# Reading a Nanobody Interface with a CopC Protein

A leucine stands on a loop of our target, offering a greasy side chain on a surface it shares with threonines, arginines and acidic residues. What should a binder put against such a mixture? The target is a copper resistance CopC family protein from Rhodobacterales, and the binder is a nanobody.

Target sequence: MLKPLRRRTALLALAFCLAVPAFAHSKKEASSPADGATLSAAPEVITLTFDKPTTVTSIRLTGSDGTDHEVERRSPLTPATTFEATPAAIPAGSYIIEWRGLAEDGHPLQGTVSFSIQ

Starting nanobody: EVQLVESGGGLVQPGGSLRLSCAASGGTVKTYIWGWFRQAPGKEREFVAAILPSRGDTAYADSVKGRFTISADNSKNTAYLQMNSLKPEDTAVYYCAKFTDDEGVDWGQGTLVTVSS

The two are predicted to dock like this:
Amino acid sequence: MLKPLRRRTALLALAFCLAVPAFAHSKKEASSPADGATLSAAPEVITLTFDKPTTVTSIRLTGSDGTDHEVERRSPLTPATTFEATPAAIPAGSYIIEWRGLAEDGHPLQGTVSFSIQ
Amino acid sequence: EVQLVESGGGLVQPGGSLRLSCAASGGTVKTYIWGWFRQAPGKEREFVAAILPSRGDTAYADSVKGRFTISADNSKNTAYLQMNSLKPEDTAVYYCAKFTDDEGVDWGQGTLVTVSS
Repeated sequence: MLKPLRRRTALLALAFCLAVPAFAHSKKEASSPADGATLSAAPEVITLTFDKPTTVTSIRLTGSDGTDHEVERRSPLTPATTFEATPAAIPAGSYIIEWRGLAEDGHPLQGTVSFSIQ
Repeated sequence: EVQLVESGGGLVQPGGSLRLSCAASGGTVKTYIWGWFRQAPGKEREFVAAILPSRGDTAYADSVKGRFTISADNSKNTAYLQMNSLKPEDTAVYYCAKFTDDEGVDWGQGTLVTVSS
């Protein structure tokens, strides 16, 4: 009769799911320019902010026409919660920042920031 | 396919030195950043050192600053970790990592360093 293939082990699995945060998550919390921002002038600095120390391993700035624009790293390689870089002087238009980073435990992360200049 | 092979690990007394090497083979994408990580038994993997060969920028975990030195030789597609003044707490499997623009990260299989009397 009762053959409780009991999800009791499943309940333990659910408790394990609650341990997901034990993966040392690192992610971008914010950026300047903010994602989706419309600016009145070219930014003088790009800033990425992370919830945990992160090393930004690459950053690229591309116009909607596919043109790569120079971005000069300001920040050292030391893992930190704030990364800064100096973009080229760029004209009005639409842009994407593509970045990659590495958490202190070696987990890779990446993302994009879109913005425009009127 | 990129393959990373670490070497140079072994057993050493406290205060001793070791030099780890990480040779990359295969693949054609040049390395933006080399990194060294380590994982002690029962602990999470942790950052040790990184180098950006094009600019010579380096970074170190606080626990190894002044004792470890990372370097790279682009002509040999190889990174190194010179480890001096070794302590028992440096005992771990050491992994090298290679970061490229498109593929993210490649990892070696690791080399064991044991610091013990």

Every structure here is predicted, and every outcome is computed from the modelled interface rather than measured. Numbering runs sequentially along each chain and follows no antibody scheme.

At the start, the binder's I33 in CDR1 and L52 and A59 in CDR2 gather around that leucine, target L77. In CDR3, F99 rests against target T57 and L102, while framework residues F37, R45, F47 and W107 meet the target's stretch from E104 to G106. Each mutant makes its replacements in the best nanobody so far, which we call the parent.

## V105F

Is the V105F mutant predicted to bind the target worse?

Result: No, about equally. In CDR3, V105 only grazes target P108, and the phenylalanine finds no lasting partner. Elsewhere, the backbone of binder E103 gains a hydrogen bond to target R100, while binder F37 and R45 lose contacts with target D105. These changes may cancel, and we keep the parent.

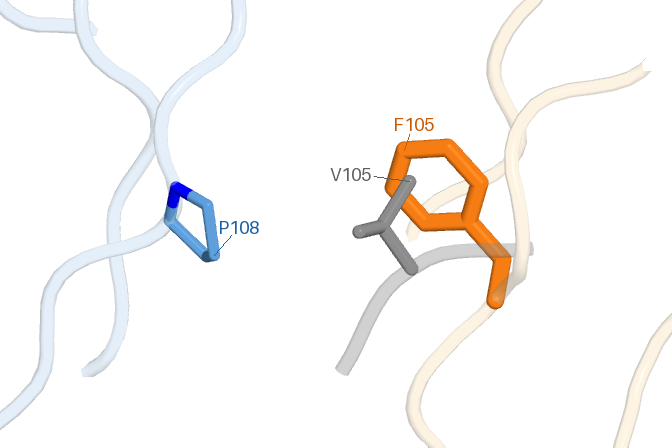
V105F near target P108, with the old side chain in gray, the new one in orange and the target in blue. In every panel, a dashed line is a polar contact in that particular model; the discussion ignores those that don't recur across predictions.

## T58S and D102V

True or false: T58S with D102V would boost the binder's predicted affinity.

Result: False; predicted affinity stays level. T58 in CDR2 brushes target L77, and D102 in CDR3 brushes target R100. Neither new side chain holds a contact, but there seems to be little to lose. Neither is kept.

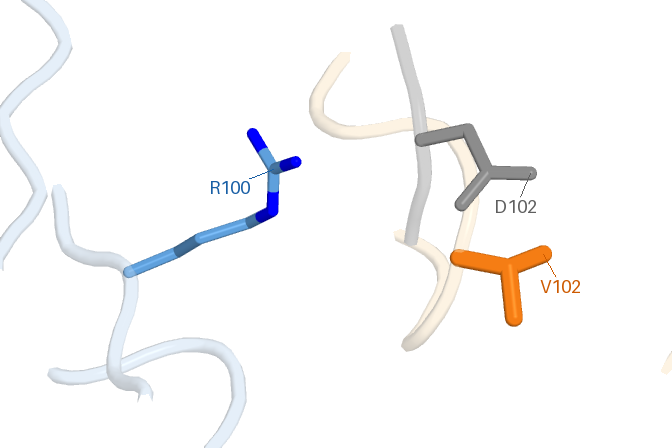
D102V beside target R100.

## F99V

Can you tell me whether F99V is predicted to improve on the parent?

Result: Yes, an improvement. The phenylalanine in CDR3 lies against target T57 and L102, whereas valine keeps only T57. A lost contact does not by itself explain a gain. Perhaps the ring is too bulky here, and a compact hydrophobic side chain lets the surrounding surfaces settle together. This mutant becomes the parent.

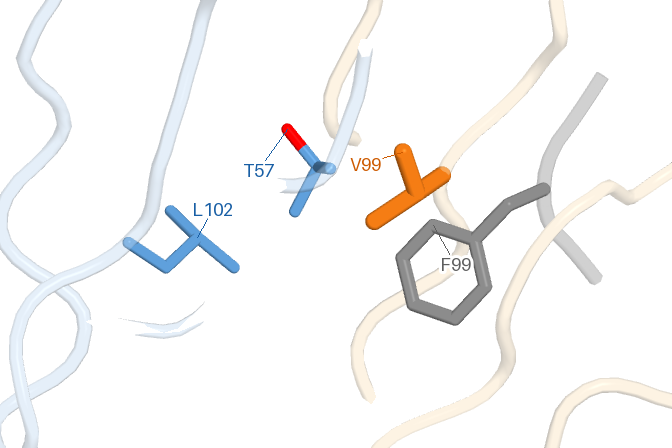
F99V with target T57 and L102.

## L52R and E103N

Do we expect the mutant with L52R and E103N to bind worse?

Result: No, it is predicted to bind about equally. Binder position 52 gives up target L77 and brings a positive charge near target R73. In CDR3, N103 loses the glutamate's salt bridge to target R100 but hydrogen bonds to target S58 and, through its backbone, to R100. Binder R55 swaps a hydrogen bond to the backbone of target R73 for a salt bridge with target E72. The trades appear to balance, and the parent stays.

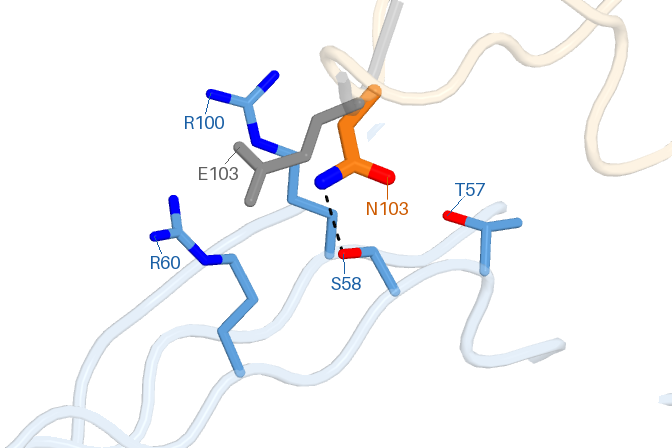
E103N among target T57, S58, R60 and R100.

## D57E

True or false: D57E would raise the computed affinity.

Result: False; computed affinity holds steady. The aspartate in CDR2 hardly reaches target L77, while glutamate, one carbon longer, hydrogen bonds to its backbone. However, binder R55 loses its bond to the backbone of target R73, which may offset the gain. We keep D57.

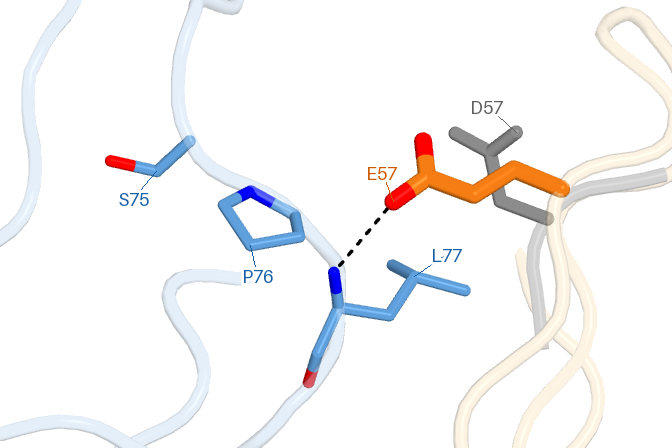
D57E alongside target S75, P76 and L77.

## Y32R and R55F

Would you say that Y32R with R55F is predicted to be an improvement?

Result: No, a step backward. In CDR1, Y32 skims target T57 and R73, and arginine skims T57 and S58. In CDR2, phenylalanine cannot donate the hydrogen bond that R55 makes to the backbone of target R73. Either that loss or a new positive charge near the target's arginines could be responsible. Both replacements are dropped.

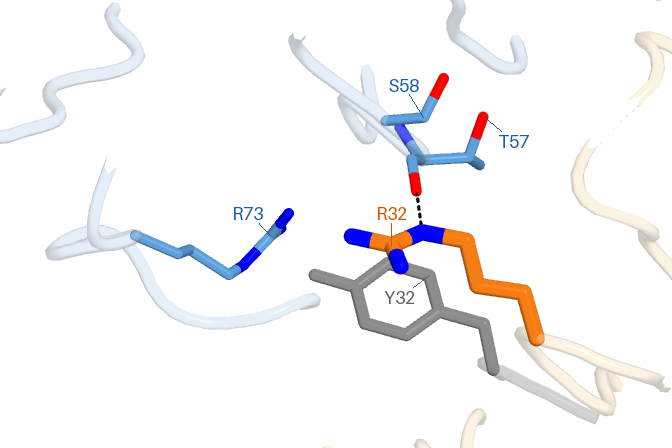
Y32R near target T57, S58 and R73.

## V105W

Is V105W going to bind worse in the prediction?

Result: Yes, predicted binding is far worse. In this parent, V105 lightly meets target L102. Tryptophan presses against that leucine, and the binder's pose shifts. The large double ring probably makes its contact at the expense of the wider fit. Phenylalanine is tolerated here, although it is smaller and appears in a different parent. Valine stays.

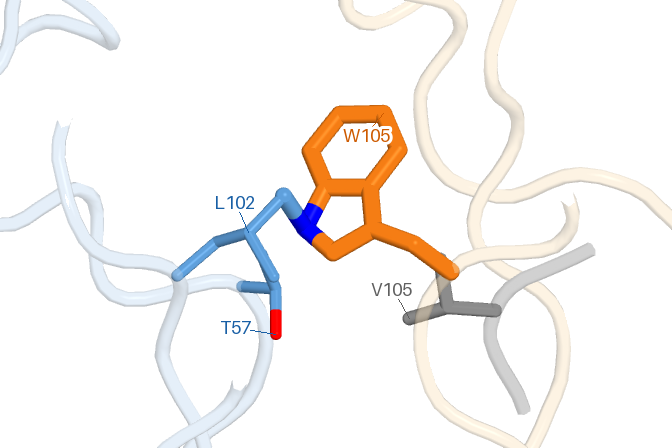
V105W with target T57 and L102.

## L52T

True or false: L52T would strengthen predicted binding.

Result: False; predicted affinity goes down. Threonine still sits against target L77, but it is shorter and more polar than leucine and may cover it less well, with nothing gained in return. Binder R55 also loses its hydrogen bond to the backbone of target R73, though other mutants lose that bond without a net cost. The parent is unchanged.

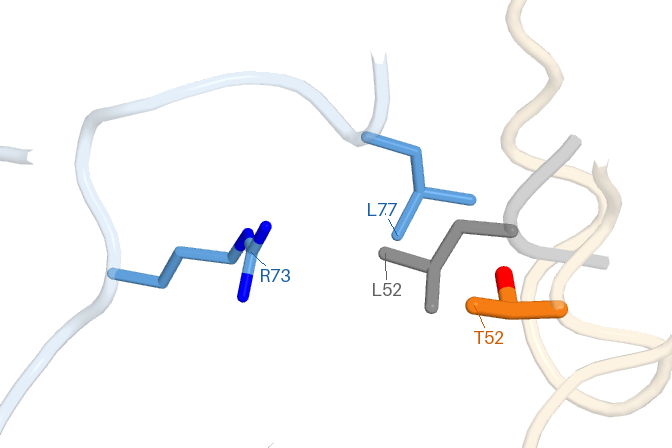
L52T beside target R73 and L77.

## L52R and R55K

Is the pair L52R and R55K predicted to improve on the parent?

Result: Yes, an improvement. Binder position 52 again leaves target L77 and approaches the like charge of target R73. K55 gives up the hydrogen bond to that arginine's backbone and only brushes target E72. These contacts do not explain the gain, and we cannot credit either CDR2 replacement alone. Both join F99V in the new parent.

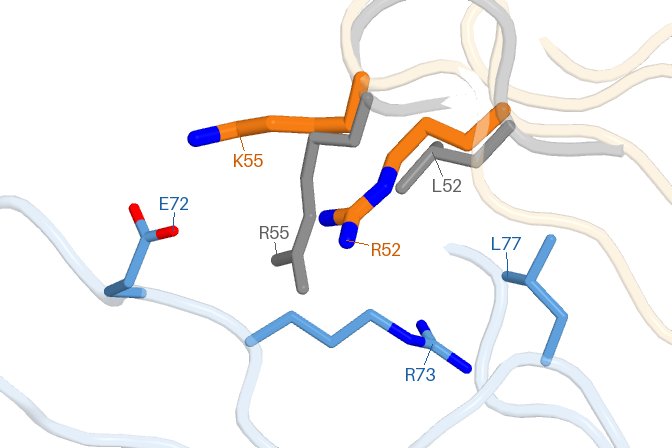
L52R and R55K with target E72, R73 and L77.

## D57E and E103N

Should we expect D57E with E103N to bind worse?

Result: Yes, predicted binding is worse. Binder E57 now lies against target L77 and hydrogen bonds to its backbone, while N103, like the glutamate before it, only grazes target R100. Locally that looks attractive, but the pose shifts, which may cost more than the new contacts supply. We keep neither.

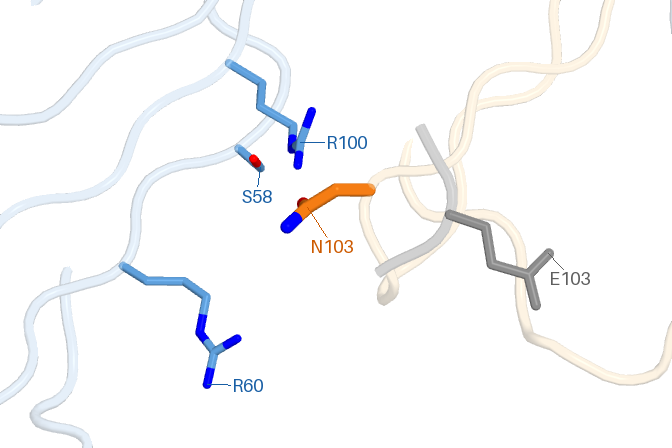
E103N near target S58, R60 and R100, with the old binder laid onto the new pose.

## A50M and A59T

True or false: A50M with A59T would boost the modelled affinity.

Result: False; modelled affinity falls. Both CDR2 alanines sit against target L77, and A59 also meets target T78. Methionine extends its reach to target T55 and P79, and threonine adds hydrogen bonds to T78 and the L77 backbone. Why might more contact do harm? Larger side chains may crowd a loop that already fits closely, though we cannot tell which is at fault. The alanines stay.

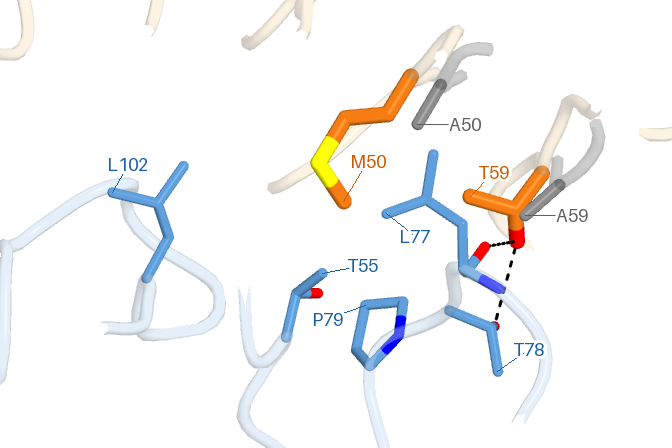
A50M and A59T among target T55, L77, T78, P79 and L102.

## I33V

Can you tell me whether I33V is a predicted improvement?

Result: No, a step backward. The isoleucine in CDR1 rests against target L77, while valine, a single carbon smaller, scarcely reaches it. Hydrophobic packing depends on close approach, so that extra length probably matters. We keep I33.

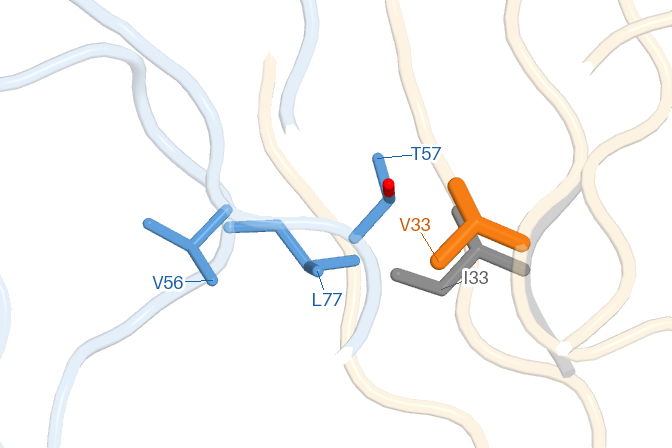
I33V with target V56, T57 and L77.

## V29S

Is the V29S mutant expected to bind worse?

Result: No, the prediction is about equal. Neither valine nor serine at this CDR1 position keeps in touch with the target, which probably explains why the change in polarity goes unnoticed. The parent stays.

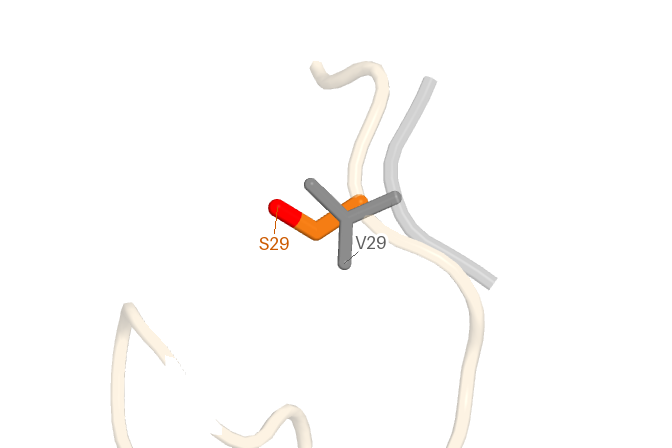
V29S, with no target residue close enough to be drawn.

## V29S and E103N

True or false: V29S with E103N would increase predicted affinity.

Result: False; predicted affinity stays level. Binder position 29 remains off the interface, and N103 lightly meets target S58 and R100 where glutamate brushes R100 alone. Since V29S is neutral by itself, the negative charge at binder position 103 seems dispensable in this parent. Neither replacement is adopted.

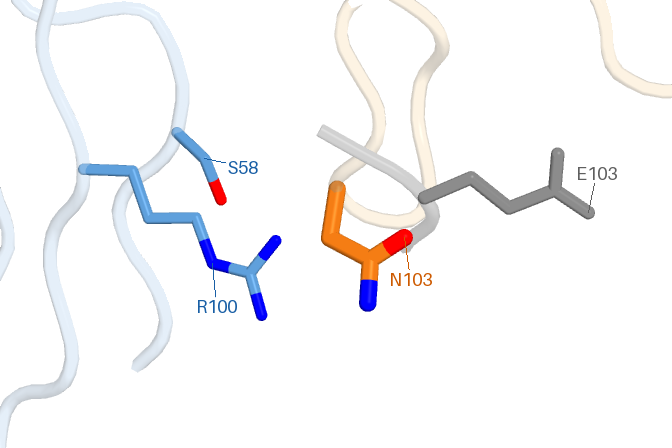
E103N beside target S58 and R100.

## D102Q

Would you call D102Q a predicted improvement on the parent?

Result: No, roughly equal. The aspartate in CDR3 has no stable partner, and the longer, neutral glutamine just reaches target R100. So faint a contact presumably adds little, and D102 remains.

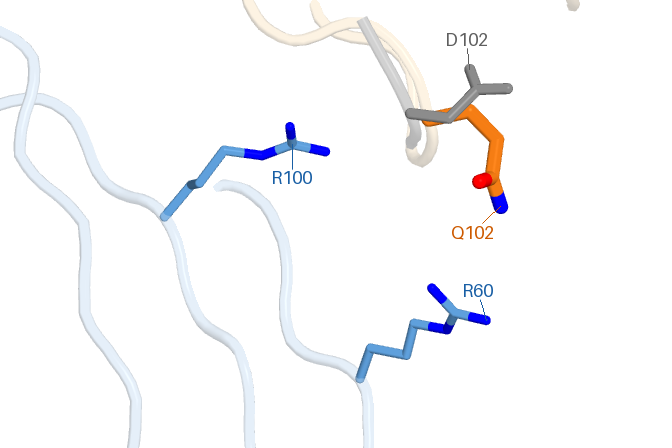
D102Q near target R60 and R100.

## Y32A

Is Y32A predicted to bind the target worse?

Result: No, it is predicted to bind better. In this parent the CDR1 tyrosine leans on target T57, whereas alanine makes no lasting contact. As with F99V, removing a ring beside T57 helps, possibly by letting neighbouring residues seat more comfortably, although the contacts alone do not establish that. Y32A is carried into the parent.

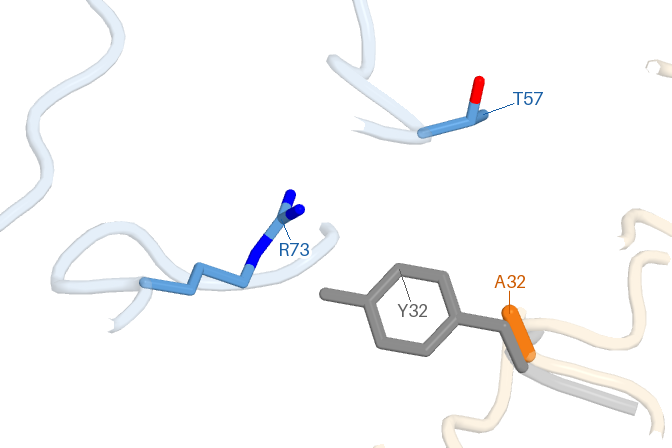
Y32A with target T57 and R73.

## K30P and E103N

True or false: K30P with E103N would lift the computed affinity.

Result: False; computed affinity is about the same. Neither lysine nor proline at position 30 in CDR1 engages the target, and binder position 103 skims target R100 with either side chain. The interface seems largely indifferent, and we keep the parent.

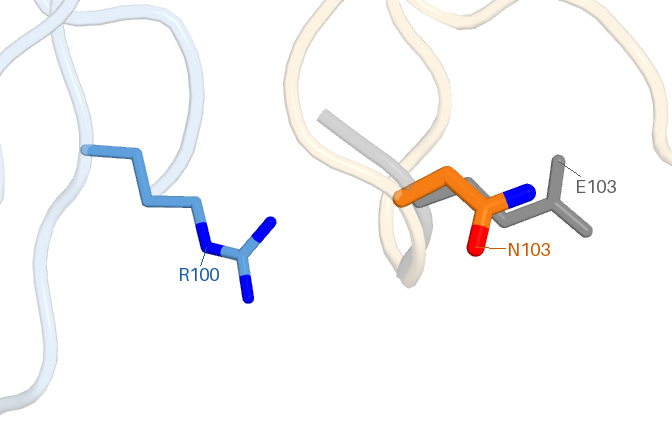
E103N next to target R100.

## A50E

Can you say whether A50E is predicted to improve on the parent?

Result: No, a large step backward. The alanine sits against target L77. With glutamate, the binder cannot be placed on the target reliably, so we have no new contacts to read. A longer, charged side chain plausibly lacks both room and water beside that leucine, and the lack of room would also fit the mutant containing A50M. Alanine stays.

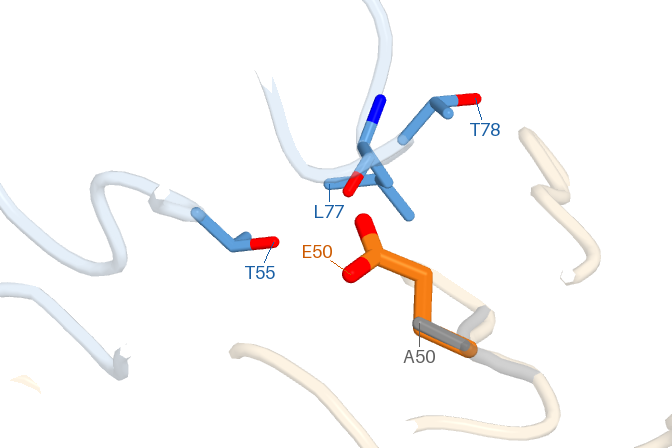
A50E near target T55, L77 and T78, with the mutant laid onto the parent's pose.

## E103N and G104R

Do we expect E103N with G104R to bind worse?

Result: Yes, modelled binding is worse. In CDR3, N103 hydrogen bonds to target S58 and settles against target R100, while R104 loses the glycine's light touch on that residue. Arginine might restrict the loop or be repelled by the target's positive charge, but G104R never appears alone, so the cause is uncertain. Neither is kept.

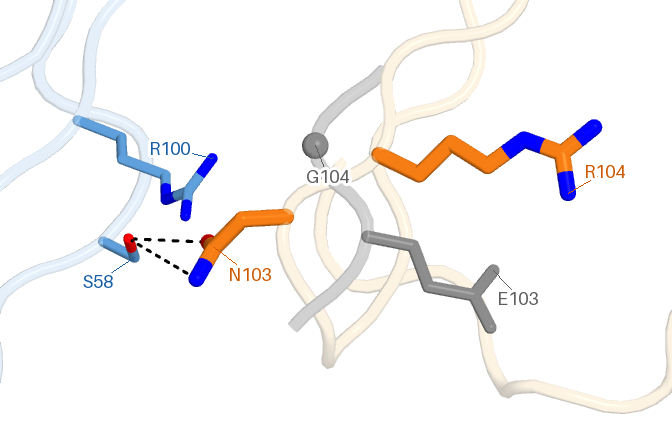
E103N and G104R with target S58 and R100.

## The resulting design

The best design carries Y32A, L52R, R55K and F99V. It is predicted to be far better than the starting nanobody, and its interface is modelled with confidence.

Final nanobody: EVQLVESGGGLVQPGGSLRLSCAASGGTVKTAIWGWFRQAPGKEREFVAAIRPSKGDTAYADSVKGRFTISADNSKNTAYLQMNSLKPEDTAVYYCAKVTDDEGVDWGQGTLVTVSS

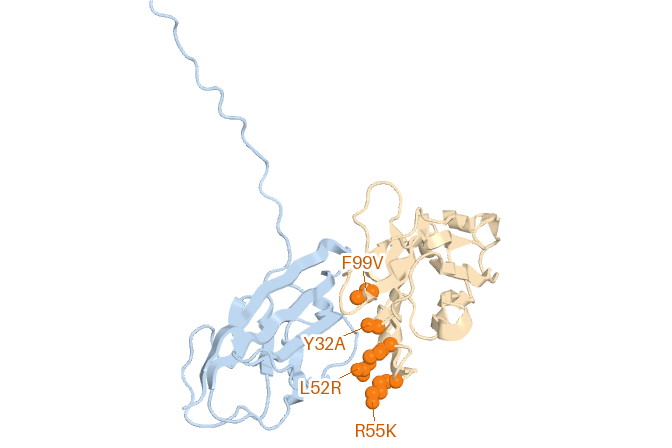
The whole final complex, with the target in pale blue, the binder in pale orange and the side chains that differ from the start as orange spheres.

## What does this target want from a binder?

The predictions favor a close hydrophobic fit around target L77: isoleucine at binder position 33, long enough to reach it, and small alanines at 50 and 59. Beside target T57 they favor modest side chains over rings, with valine at binder position 99 and alanine at 32. Binder V105 suffices against target L102. Binder R52 and K55 are favored as a pair, for reasons the contacts leave open.

The framework carries the rest of the modelled interface. Binder F37 covers target L102 and E104 to G106, binder F47 meets target P79 and E104, and binder W107 rests on target G106. Hydrogen bonds link binder R45 to the backbone of target D105, and the backbone of binder F47 to that of target E104. No mutant replaces these residues, so their alternatives are untested.

The predictions offer little reward for changes at binder positions 29, 30, 57, 58, 102 and 103, even where a hydrogen bond is added. They argue against shortening I33, placing threonine at 52 or enlarging A50 and A59 together, and most strongly against glutamate at 50 and tryptophan at 105.